User: The target is a winged helix-turn-helix transcriptional regulator from Nitrosopumilus sp., and the binder is a nanobody. Residues are numbered sequentially along each chain.
Target sequence: MALVCYHGEIPHKINQERANSILKTVLDLNRRKIIFCIKNEPKTISQISEETGLSISSVYRKIRKLDEKKLLFLSGNINLHKKREFRYKSKIRKVVVVFDKNSIDVKIYSN
Starting binder: QVQLVESGGGLVQAGGSLRLSCAASGYTSDIFLVGWFRQAPGKEREGVAAMLPSSTNGLYADSVKGRFTISRDKGKNTVYLQMDSLKPEDTATYYCAADRRFRFNEDADHWGQGTQVTVSS

In silico complex, binder last:
């Protein structure tokens, strides 16, 4: 069983618990919608809601879960006058799974 | 409820350093954003730094980037603000804040009572 996370072209082994956590996240339809929405560009909660069709409250809950799994980058402008913007970007860019011969190989590519 | 208690403020000369601490107690599982605000006399309260509970990166105001670092311990019970290369303009009351709604504004769900930082020239 190969469980590897790539940062650029440099592989790092990851444990099975971490790999399974990431797999469960990308297999969940609504969490995957959010990951696709924010994998290439950081976005606000409102932008994520608009682009995914999920309610604001649903996006909040899912973003919290992604943070708990350490799958987010935080950015934005904390000092924009009365219009503070917090933006979220996915730490994962791509997941490749090969299920073959009583084995599962998982490759995770980070942003 | 959640209680936030700041400590570590004081008087320091320009160029010096201070480390602020914010100890959180009570039921903290609903907290998403944590951070620091400051308010100088006669000015509006402004955001200084924020972070997600599990994230390793921080978000900073432009005026403090490269000088201040927000961090937390692994237990998630204490948030820190390391302040280096302090300037007289950093003089303010510093407040710890926490928010359940993923917005960090002046109306955060929980505020500490504040700790004074005074930077002399």
């Amino acid at each position: 069983m190969a469980l590897v996370c790539y940062h650029g072209e440099i592989p790092h082994k990851i444990n099975q618990e971490r790999a399974n956590s990431i797999l469960k996240t990308v297999l969940d339809l609504n969490r995957r919608k959010i990951i696709f929405c924010i994998k290439n560009e950081p976005k606000t909660i409102s932008q994520i809601s608009e682009e995914t069709g999920l309610s604001i409250s649903s996006v909040y809950r899912k973003i919290r879960k992604l943070d708990e799994k350490k799958l987010l980058f935080l950015s934005g402008n904390i000092n924009l006058h009365k219009k503070r913007e917090f933006r979220y970007k996915s730490k994962i860019r791509k997941v490749v799974v090969v299920f073959d011969k009583n084995s599962i190989d998982v490759k995770i590519y980070s942003n | 409820q959640v209680q936030l208690v700041e400590s570590g403020g004081g008087l320091v000369q320009a160029g010096g350093s201070l480390r602020l601490s914010c100890a959180a107690s009570g039921y903290t599982s609903d907290i998403f954003l944590v951070g620091w605000f400051r308010q100088a006399p006669g000015k509006e309260r402004e955001g200084v730094a924020a972070m997600l509970p599990s994230s390793t990166n921080g978000l900073y105001a432009d005026s403090v980037k490269g000088r201040f670092t927000i961090s937390r311990d692994k237990g998630k019970n204490t948030v820190y603000l390391q302040m280096d290369s302090l300037k007289p303009e950093d003089t303010a009351t510093y407040y710890c804040a926490a928010d359940r709604r993923f917005r960090f504004n002046e109306d955060a769900d929980h505020w500490g009572q504040g700790t004074q930082v005074t930077v002399s020239s």
The structures and the verdicts on binding discussed here are all computed; nothing has been measured. The first step is N57F, in the binder's CDR2. What does N57 do, and what happens when it changes?

Advisor: N57 uses its side chain to hydrogen-bond to the backbone of the target's L74. With N57F, predicted binding is much weaker, and the model can no longer place the binder with confidence. Phenylalanine is far larger than asparagine, so crowding is a plausible reason. The starting design stays the best design so far.

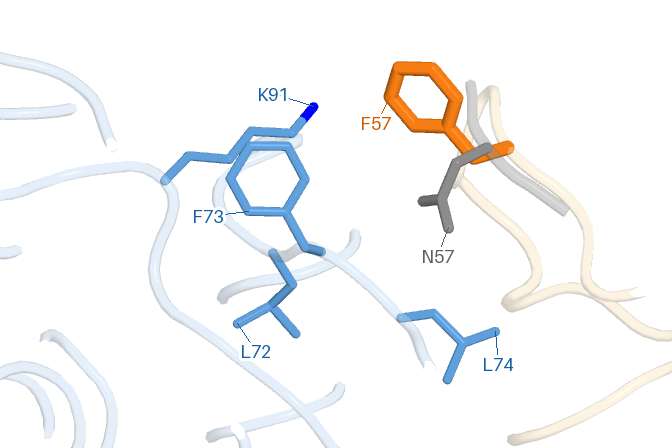
Close-up of N57F, with the old side chain gray, the new one orange, and the target's L72, F73, L74 and K91 blue. These views use one predicted model apiece and draw its polar contacts as dashes; the text goes by what most predictions agree on, which may be fewer bonds.

User: The next step makes four substitutions in the starting design: F32Y in CDR1, A50L in CDR2, and R101Y and F102Y in CDR3. What do the old residues touch?

Advisor: F32 lies against the target's I63, R64 and Y88, and A50 against F86. R101 only grazes Y60. F102 packs on I45 and Y60, and its backbone hydrogen-bonds to Y88. The four together are predicted to impair binding badly, again with no reliable placement. The extra bulk of leucine at 50 may contribute, but nothing here separates the four. The starting design is kept.

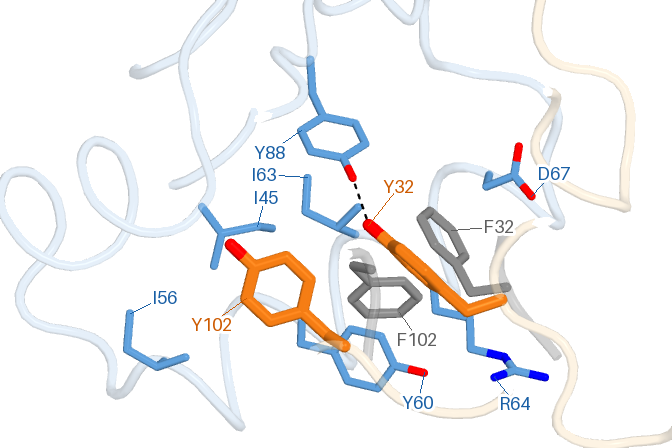
Close-up of F102Y and F32Y beside the target's I45, I56, Y60, I63, R64, D67 and Y88.

User: Now L33I in CDR1, P53V in CDR2, and F102P with R103D in CDR3, all on the starting design. L33 packs on the target's F86, while P53 and R103 make only slight contact, with D67 and Y60. Does this set help?

Advisor: The model sees no clear change, so the set is not carried forward. I33 still covers F86, and V53 has no steady contact. P102 packs on I45, Y60 and Y88 and keeps the backbone bond to Y88, while D103 reaches I45. Nearby, the side chain of the binder's S54 gains hydrogen bonds to D67, but L52 loses L72. Gains and losses may roughly cancel.

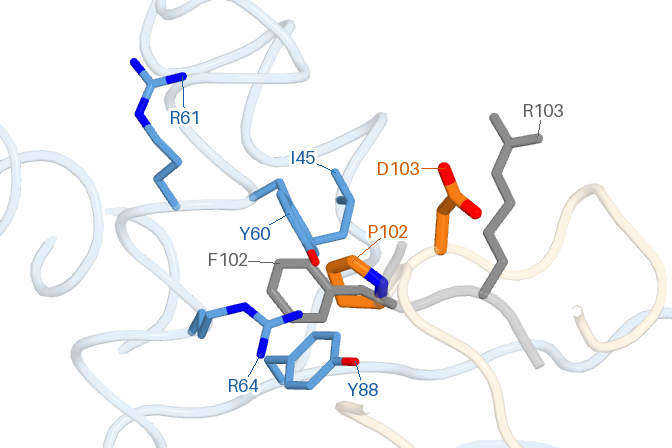
Close-up of F102P and R103D beside the target's I45, Y60, R61, R64 and Y88.

User: L59G is next, alone on the starting design. What is L59 doing in CDR2?

Advisor: It packs on the target's L74, S75, G76, I78 and F86, a broad and mostly nonpolar patch. After L59G the design is much less likely to bind, by the model, and its pose is lost. Glycine has no side chain to cover that patch, which probably explains the drop. The starting design remains the best.

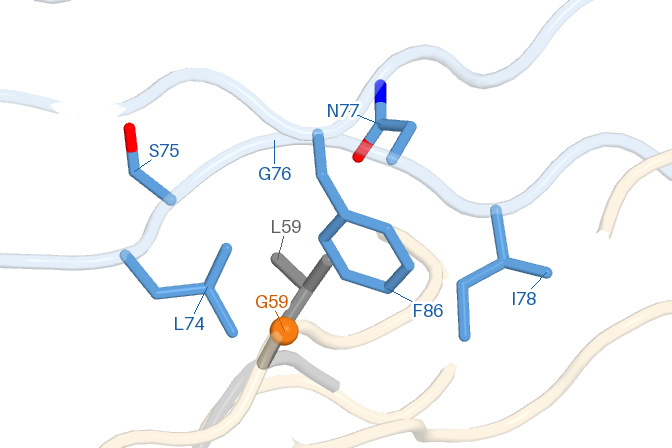
Close-up of L59G beside the target's L74, S75, G76, N77, I78 and F86.

User: What if F102P is tried by itself on the starting design? It replaces the phenylalanine that packs on I45 and Y60.

Advisor: Predicted binding is about the same, and the substitution is not kept. P102 still packs on I45 and Y60, though the backbone bond to Y88 disappears and the binder's F37 lets go of the target's R84. Proline is smaller but still nonpolar, which may be why it substitutes tolerably here.

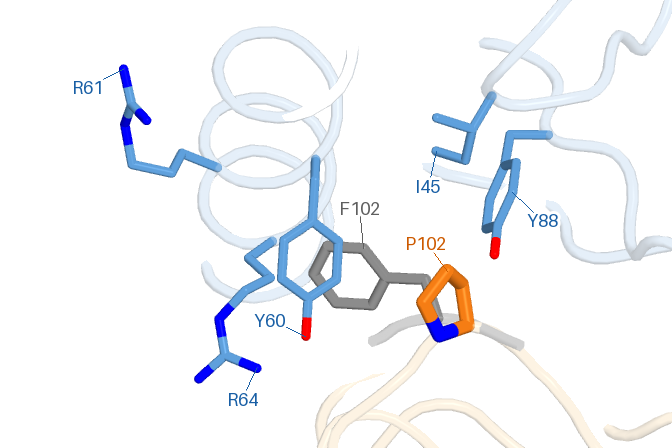
Close-up of F102P beside the target's I45, Y60, R61, R64 and Y88.

User: And F102P paired with R103E, again on the starting design? R103 barely reaches Y60.

Advisor: This pair is predicted to improve binding, and both substitutions are carried forward. P102 packs on I45, Y60 and Y88 with its backbone bond to Y88 in place, and the S54 side chain now hydrogen-bonds to D67. Since F102P alone changes little, the gain seems to need E103 alongside P102. E103 itself only brushes F86 and Y88, so its contacts do not explain the effect.

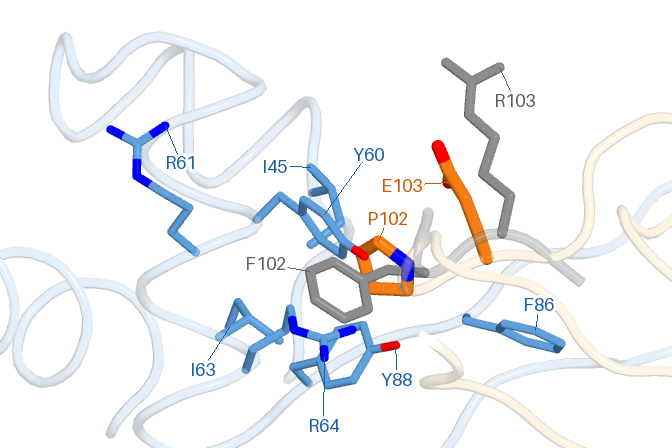
Close-up of F102P and R103E beside the target's I45, Y60, R61, I63, R64, F86 and Y88.

User: On that design, E106I changes a CDR3 residue that lightly touches the target's R84. What follows?

Advisor: Predicted binding is weaker, so E106 stays. I106 packs on L80, and the binder gains a bond from E44 to H81 and a backbone bond from S55 to D67. Against that, F37 loses R84, G47 loses its backbone bond to N79, and S54 loses its bond to D67. One likely factor is charge: glutamate suits a neighbour like arginine, and isoleucine cannot offer that.

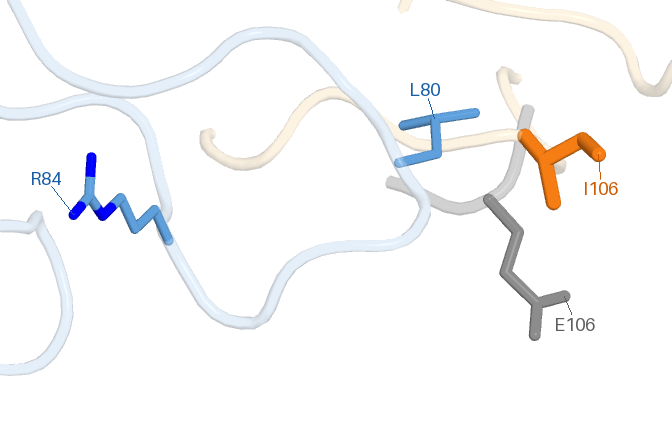
Close-up of E106I beside the target's L80 and R84.

User: The next step combines D30N in CDR1 with T56G, N57S and G58T in CDR2. D30 makes a backbone hydrogen bond to R64, N57 now only skims L74, and T56 and G58 have no steady contact. How does the group fare?

Advisor: It is more likely to bind, by the model, and all four are carried forward. N30 keeps the backbone bond, S57 packs on L74, T58 touches L74 lightly, and G56 touches nothing steadily. The binder's S55 now packs on D67 and hydrogen-bonds to it, while S54 moves from D67 to E68. F32 loses I63 and L52 loses Y88. The new polar contact at S55 may help, but the credit cannot be divided among the four.

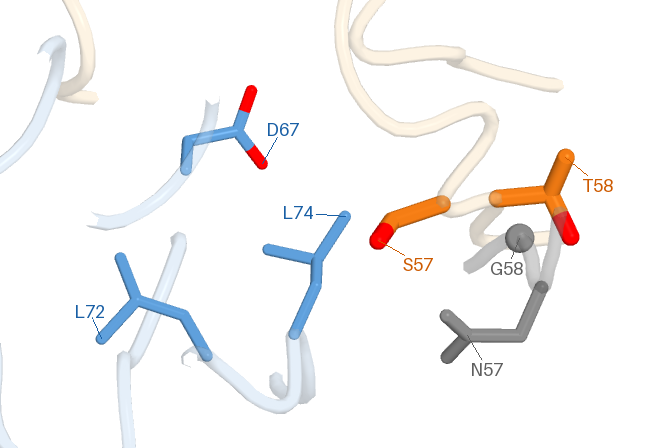
Close-up of N57S and G58T beside the target's D67, L72 and L74.

User: From there, consider F32D, L52I, S57N and F104Y. F32 packs on R64 and D67, L52 on D67 and L74, S57 on L74, and F104 on R84.

Advisor: Together they are predicted to impair binding severely, and none is kept. D32 hydrogen-bonds to Y60, I52 keeps only L74, and Y104 merely grazes the target's S57. N57 actually gains bonds to D67 and to the backbone of L72. Elsewhere, S55 gains a backbone bond to K70, while N30 loses its bond to R64, F37 loses R84 and A50 loses F86. Placing a negative D32 where F32 had met the negative D67 may be part of the trouble.

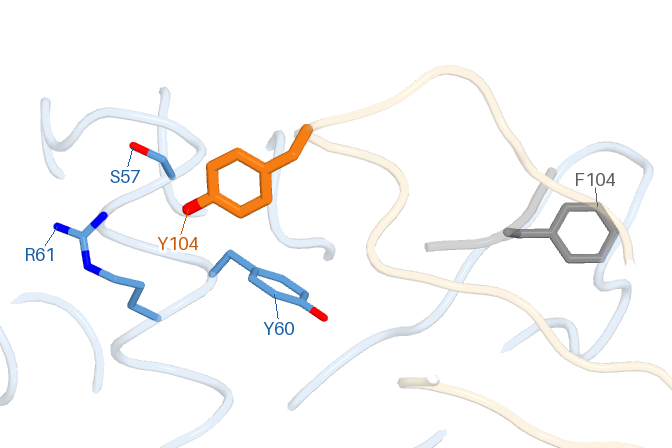
Close-up of F104Y, with the old binder laid onto the new pose, beside the target's S57, Y60 and R61.

User: P53T is a single CDR2 substitution on the best design so far. P53 has no steady contact with the target. Can it matter?

Advisor: By the model, yes: predicted binding is stronger, and P53T is carried forward. T53 does not touch the target steadily either. Instead L52 regains Y88, S55 adds a backbone bond to D67, and E103 packs on F86. The effect therefore looks indirect, and the contacts do not show how it arises.

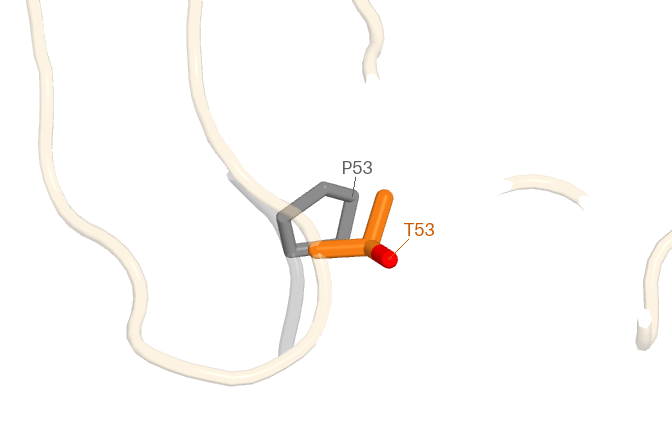
Close-up of P53T, where no target residue is close enough to be drawn.

User: Next come N30K and F32Q in CDR1, with T58Y and L59D in CDR2. N30 holds R64 through its backbone, F32 packs on R64 and D67, T58 skims L74, and L59 covers its patch from L74 to F86.

Advisor: The combination is much less likely to bind, by the model, which finds no dependable placement for it. The best design so far is unchanged. L59D puts a charge against a largely nonpolar patch, a likely contributor given how L59G fared, though the other three cannot be cleared.

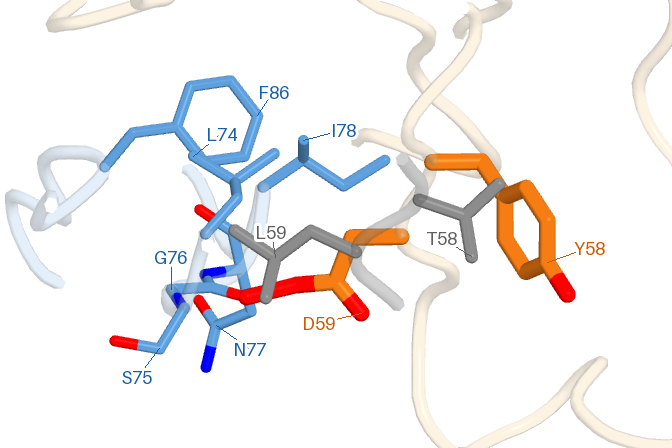
Close-up of L59D and T58Y beside the target's L74, S75, G76, N77, I78 and F86.

User: R101N changes a CDR3 arginine that now packs on Y60. Is asparagine enough there?

Advisor: Predicted binding is weaker, so R101 stays. N101 still packs on Y60, but L52 loses Y88, and P102 loses I45 and I63. Asparagine is shorter and uncharged, and that may leave the surrounding contacts less well supported.

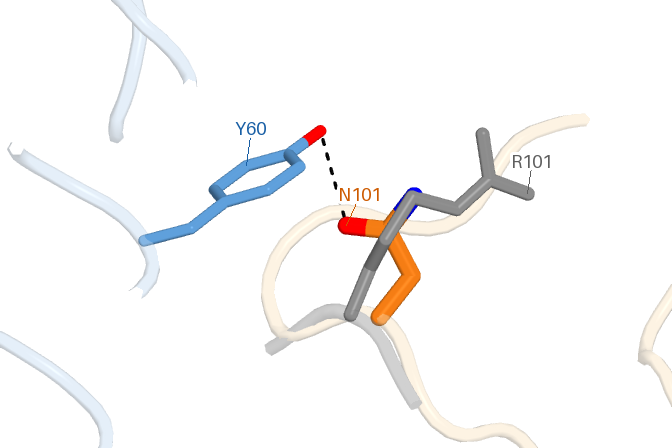
Close-up of R101N beside the target's Y60.

User: What about L52Y in CDR2, where L52 packs on D67, L74 and Y88?

Advisor: The substitution is predicted to impair binding strongly, and it is dropped. Yet Y52 keeps all three contacts, adds F86 and hydrogen-bonds to Y88, and E44 bonds to H81. The only listed loss is P102 on I45. The contacts do not account for so large a drop; tyrosine's greater size is one possible cause.

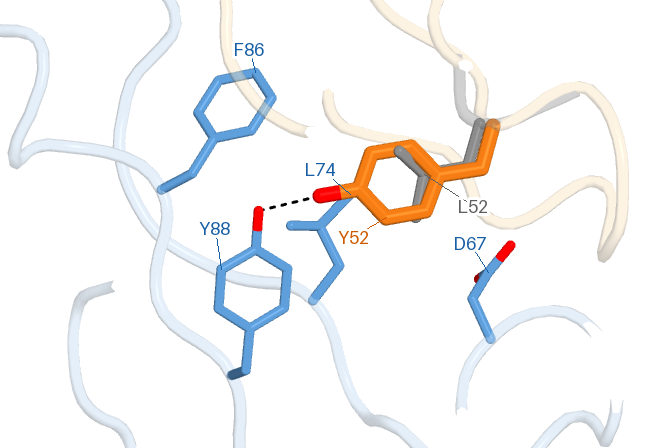
Close-up of L52Y beside the target's D67, L74, F86 and Y88.

User: S55R is also in CDR2. S55 hydrogen-bonds to D67 through both backbone and side chain. Would an arginine hold that aspartate better?

Advisor: R55 does form a salt bridge with D67, but predicted binding is far weaker, and S55 is retained. The arginine also packs on K70 and sits near K91, so repulsion between positive charges may outweigh the bridge. Around it, F32 moves from D67 to Y60, L52 loses Y88, S54 bonds to D67, and the backbone of R100 switches from R64 to Y60.

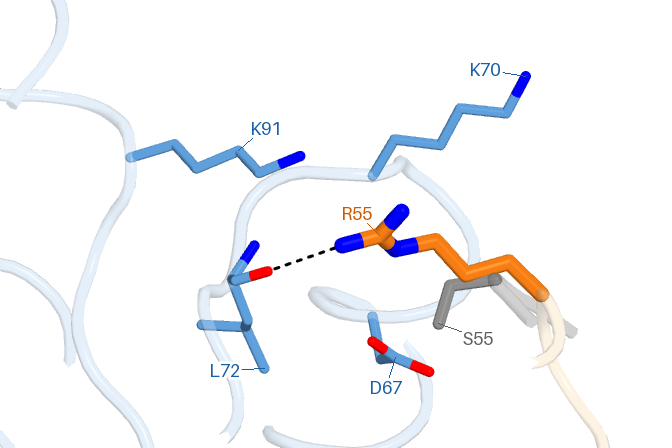
Close-up of S55R beside the target's D67, K70, L72 and K91.

User: Now R100N and R101N together in CDR3. R100 makes a backbone bond to R64, and R101 packs on Y60.

Advisor: The pair is less likely to bind, by the model, and is not kept. The backbone of N100 bonds to Y60 instead, and N101 still packs on Y60. S29 gains a backbone bond to R64 and S54 packs on D67, but F32 trades D67 for Y60, L52 loses Y88 and P102 loses I45. R101N alone already weakens the prediction, so the part played by R100N is unclear.

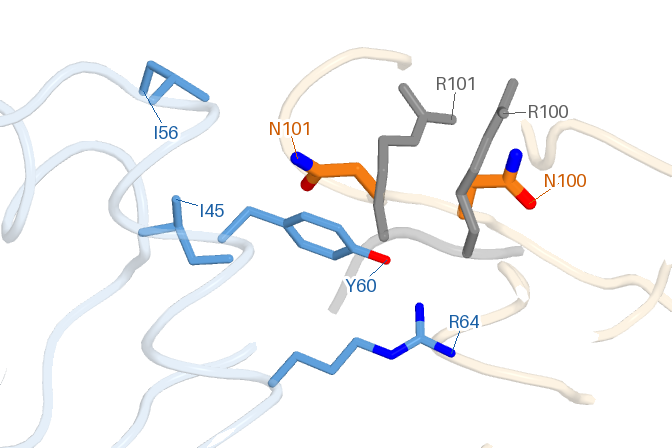
Close-up of R100N and R101N beside the target's I45, I56, Y60 and R64.

User: The next set is N30W and L33F in CDR1, S55E in CDR2 and N105D in CDR3. N30 bonds to R64 by its backbone, L33 packs on F86, S55 bonds to D67, and N105 hydrogen-bonds to Y60.

Advisor: Predicted binding drops sharply and the pose becomes unreliable, so all four are left out. S55E would bring a negative charge up to the negative D67, a likely problem, but the bundle hides each substitution's share.

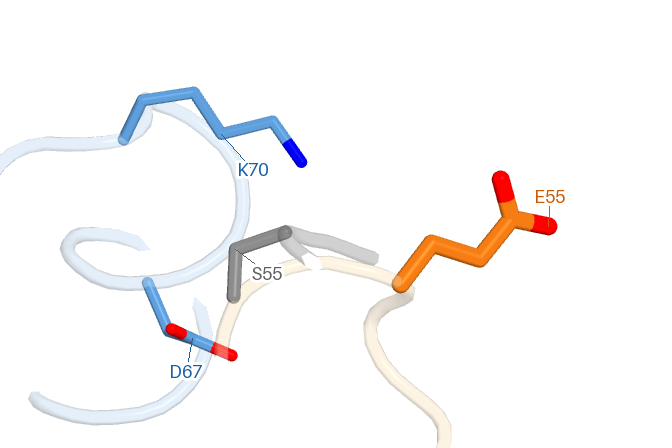
Close-up of S55E beside the target's D67 and K70.

User: L33V trims the CDR1 leucine that packs on F86. Does the smaller side chain suffice?

Advisor: It appears to: the model gives no clear change, and L33 is retained. V33 still packs on F86, as a nonpolar residue can. L52 exchanges Y88 for F86, E106 packs on H81 and forms a salt bridge with R84, and E103 loses I45 and F86.

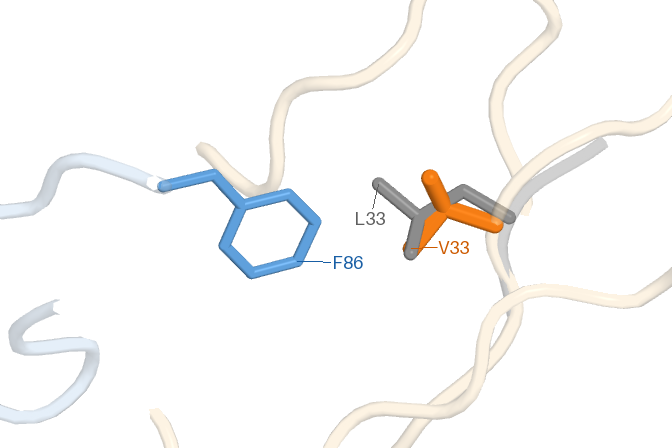
Close-up of L33V beside the target's F86.

User: Then N30G, S54A, E103S and N105D together. N30 keeps its backbone bond to R64, S54 packs on E68, E103 packs on I45 and F86 and bonds to Y60, and N105 also bonds to Y60.

Advisor: The set is predicted to impair binding, and none of it is carried forward. G30 keeps the backbone bond and A54 still packs on E68. S103 only grazes F86, D105 only grazes L80 and R84, and L52 loses Y88. Losing both polar links to Y60 may explain the decline, though the four are not separated.

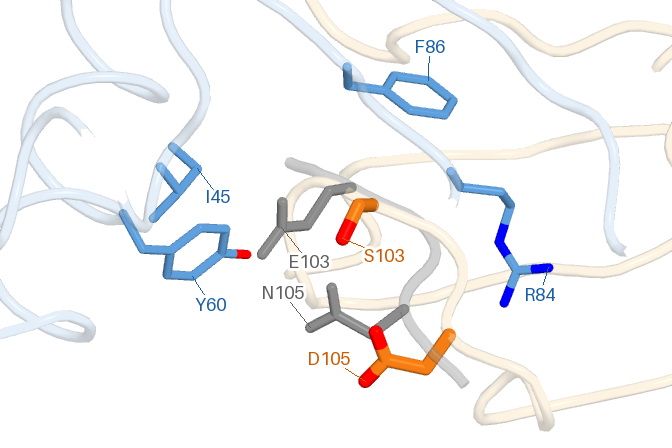
Close-up of E103S and N105D beside the target's I45, Y60, R84 and F86.

User: Which design is the overall best, and how does it compare with the start?

Advisor: It is the one carrying D30N, P53T, T56G, N57S, G58T, F102P and R103E. By the model, it is far more likely to bind than the starting design.
Final binder: QVQLVESGGGLVQAGGSLRLSCAASGYTSNIFLVGWFRQAPGKEREGVAAMLTSSGSTLYADSVKGRFTISRDKGKNTVYLQMDSLKPEDTATYYCAADRRPEFNEDADHWGQGTQVTVSS

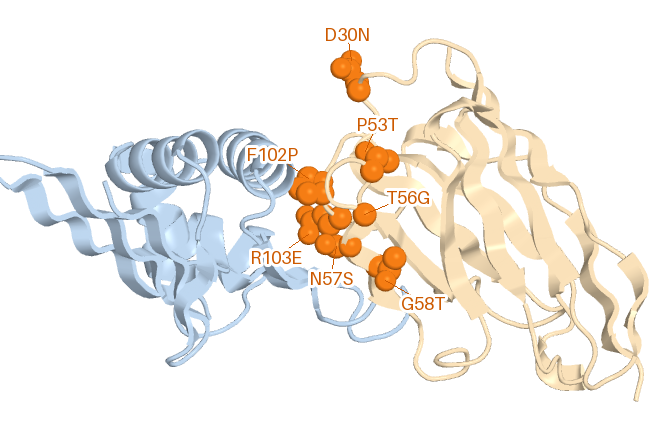
The whole final complex, with the target pale blue, the binder pale orange, and the side chains that differ from the start shown as orange spheres.

User: So what does this target want from a binder?

Advisor: The predictions favor a nonpolar core with small polar residues around it. L59 matters most clearly: it covers L74, I78 and F86, and glycine there is heavily penalized. Position 33 needs a nonpolar side chain on F86, and valine serves about as well as leucine. Leucine suits position 52, where tyrosine does badly despite its added contacts. F32 also lies in the interface, but its replacements were tried only in groups, so its own importance stays open.

Near D67, a small polar residue such as S55 is favored. Arginine is costly there, with K70 and K91 close by, and glutamate is suspect, though seen only within a group. Position 57 accepts serine, in a favorable group, but not bulky phenylalanine.

In CDR3, P102 with E103 is the favored pair against I45, Y60, F86 and Y88. R101 is better kept than changed to asparagine, and E106 better than isoleucine near R84. N105 adds a bond to Y60, but its separate value is untested. P53T is a reminder that a residue without steady contact can still shift the prediction. Above all, avoid removing the side chain at 59, crowding positions 52 and 57, or adding positive charge at 55.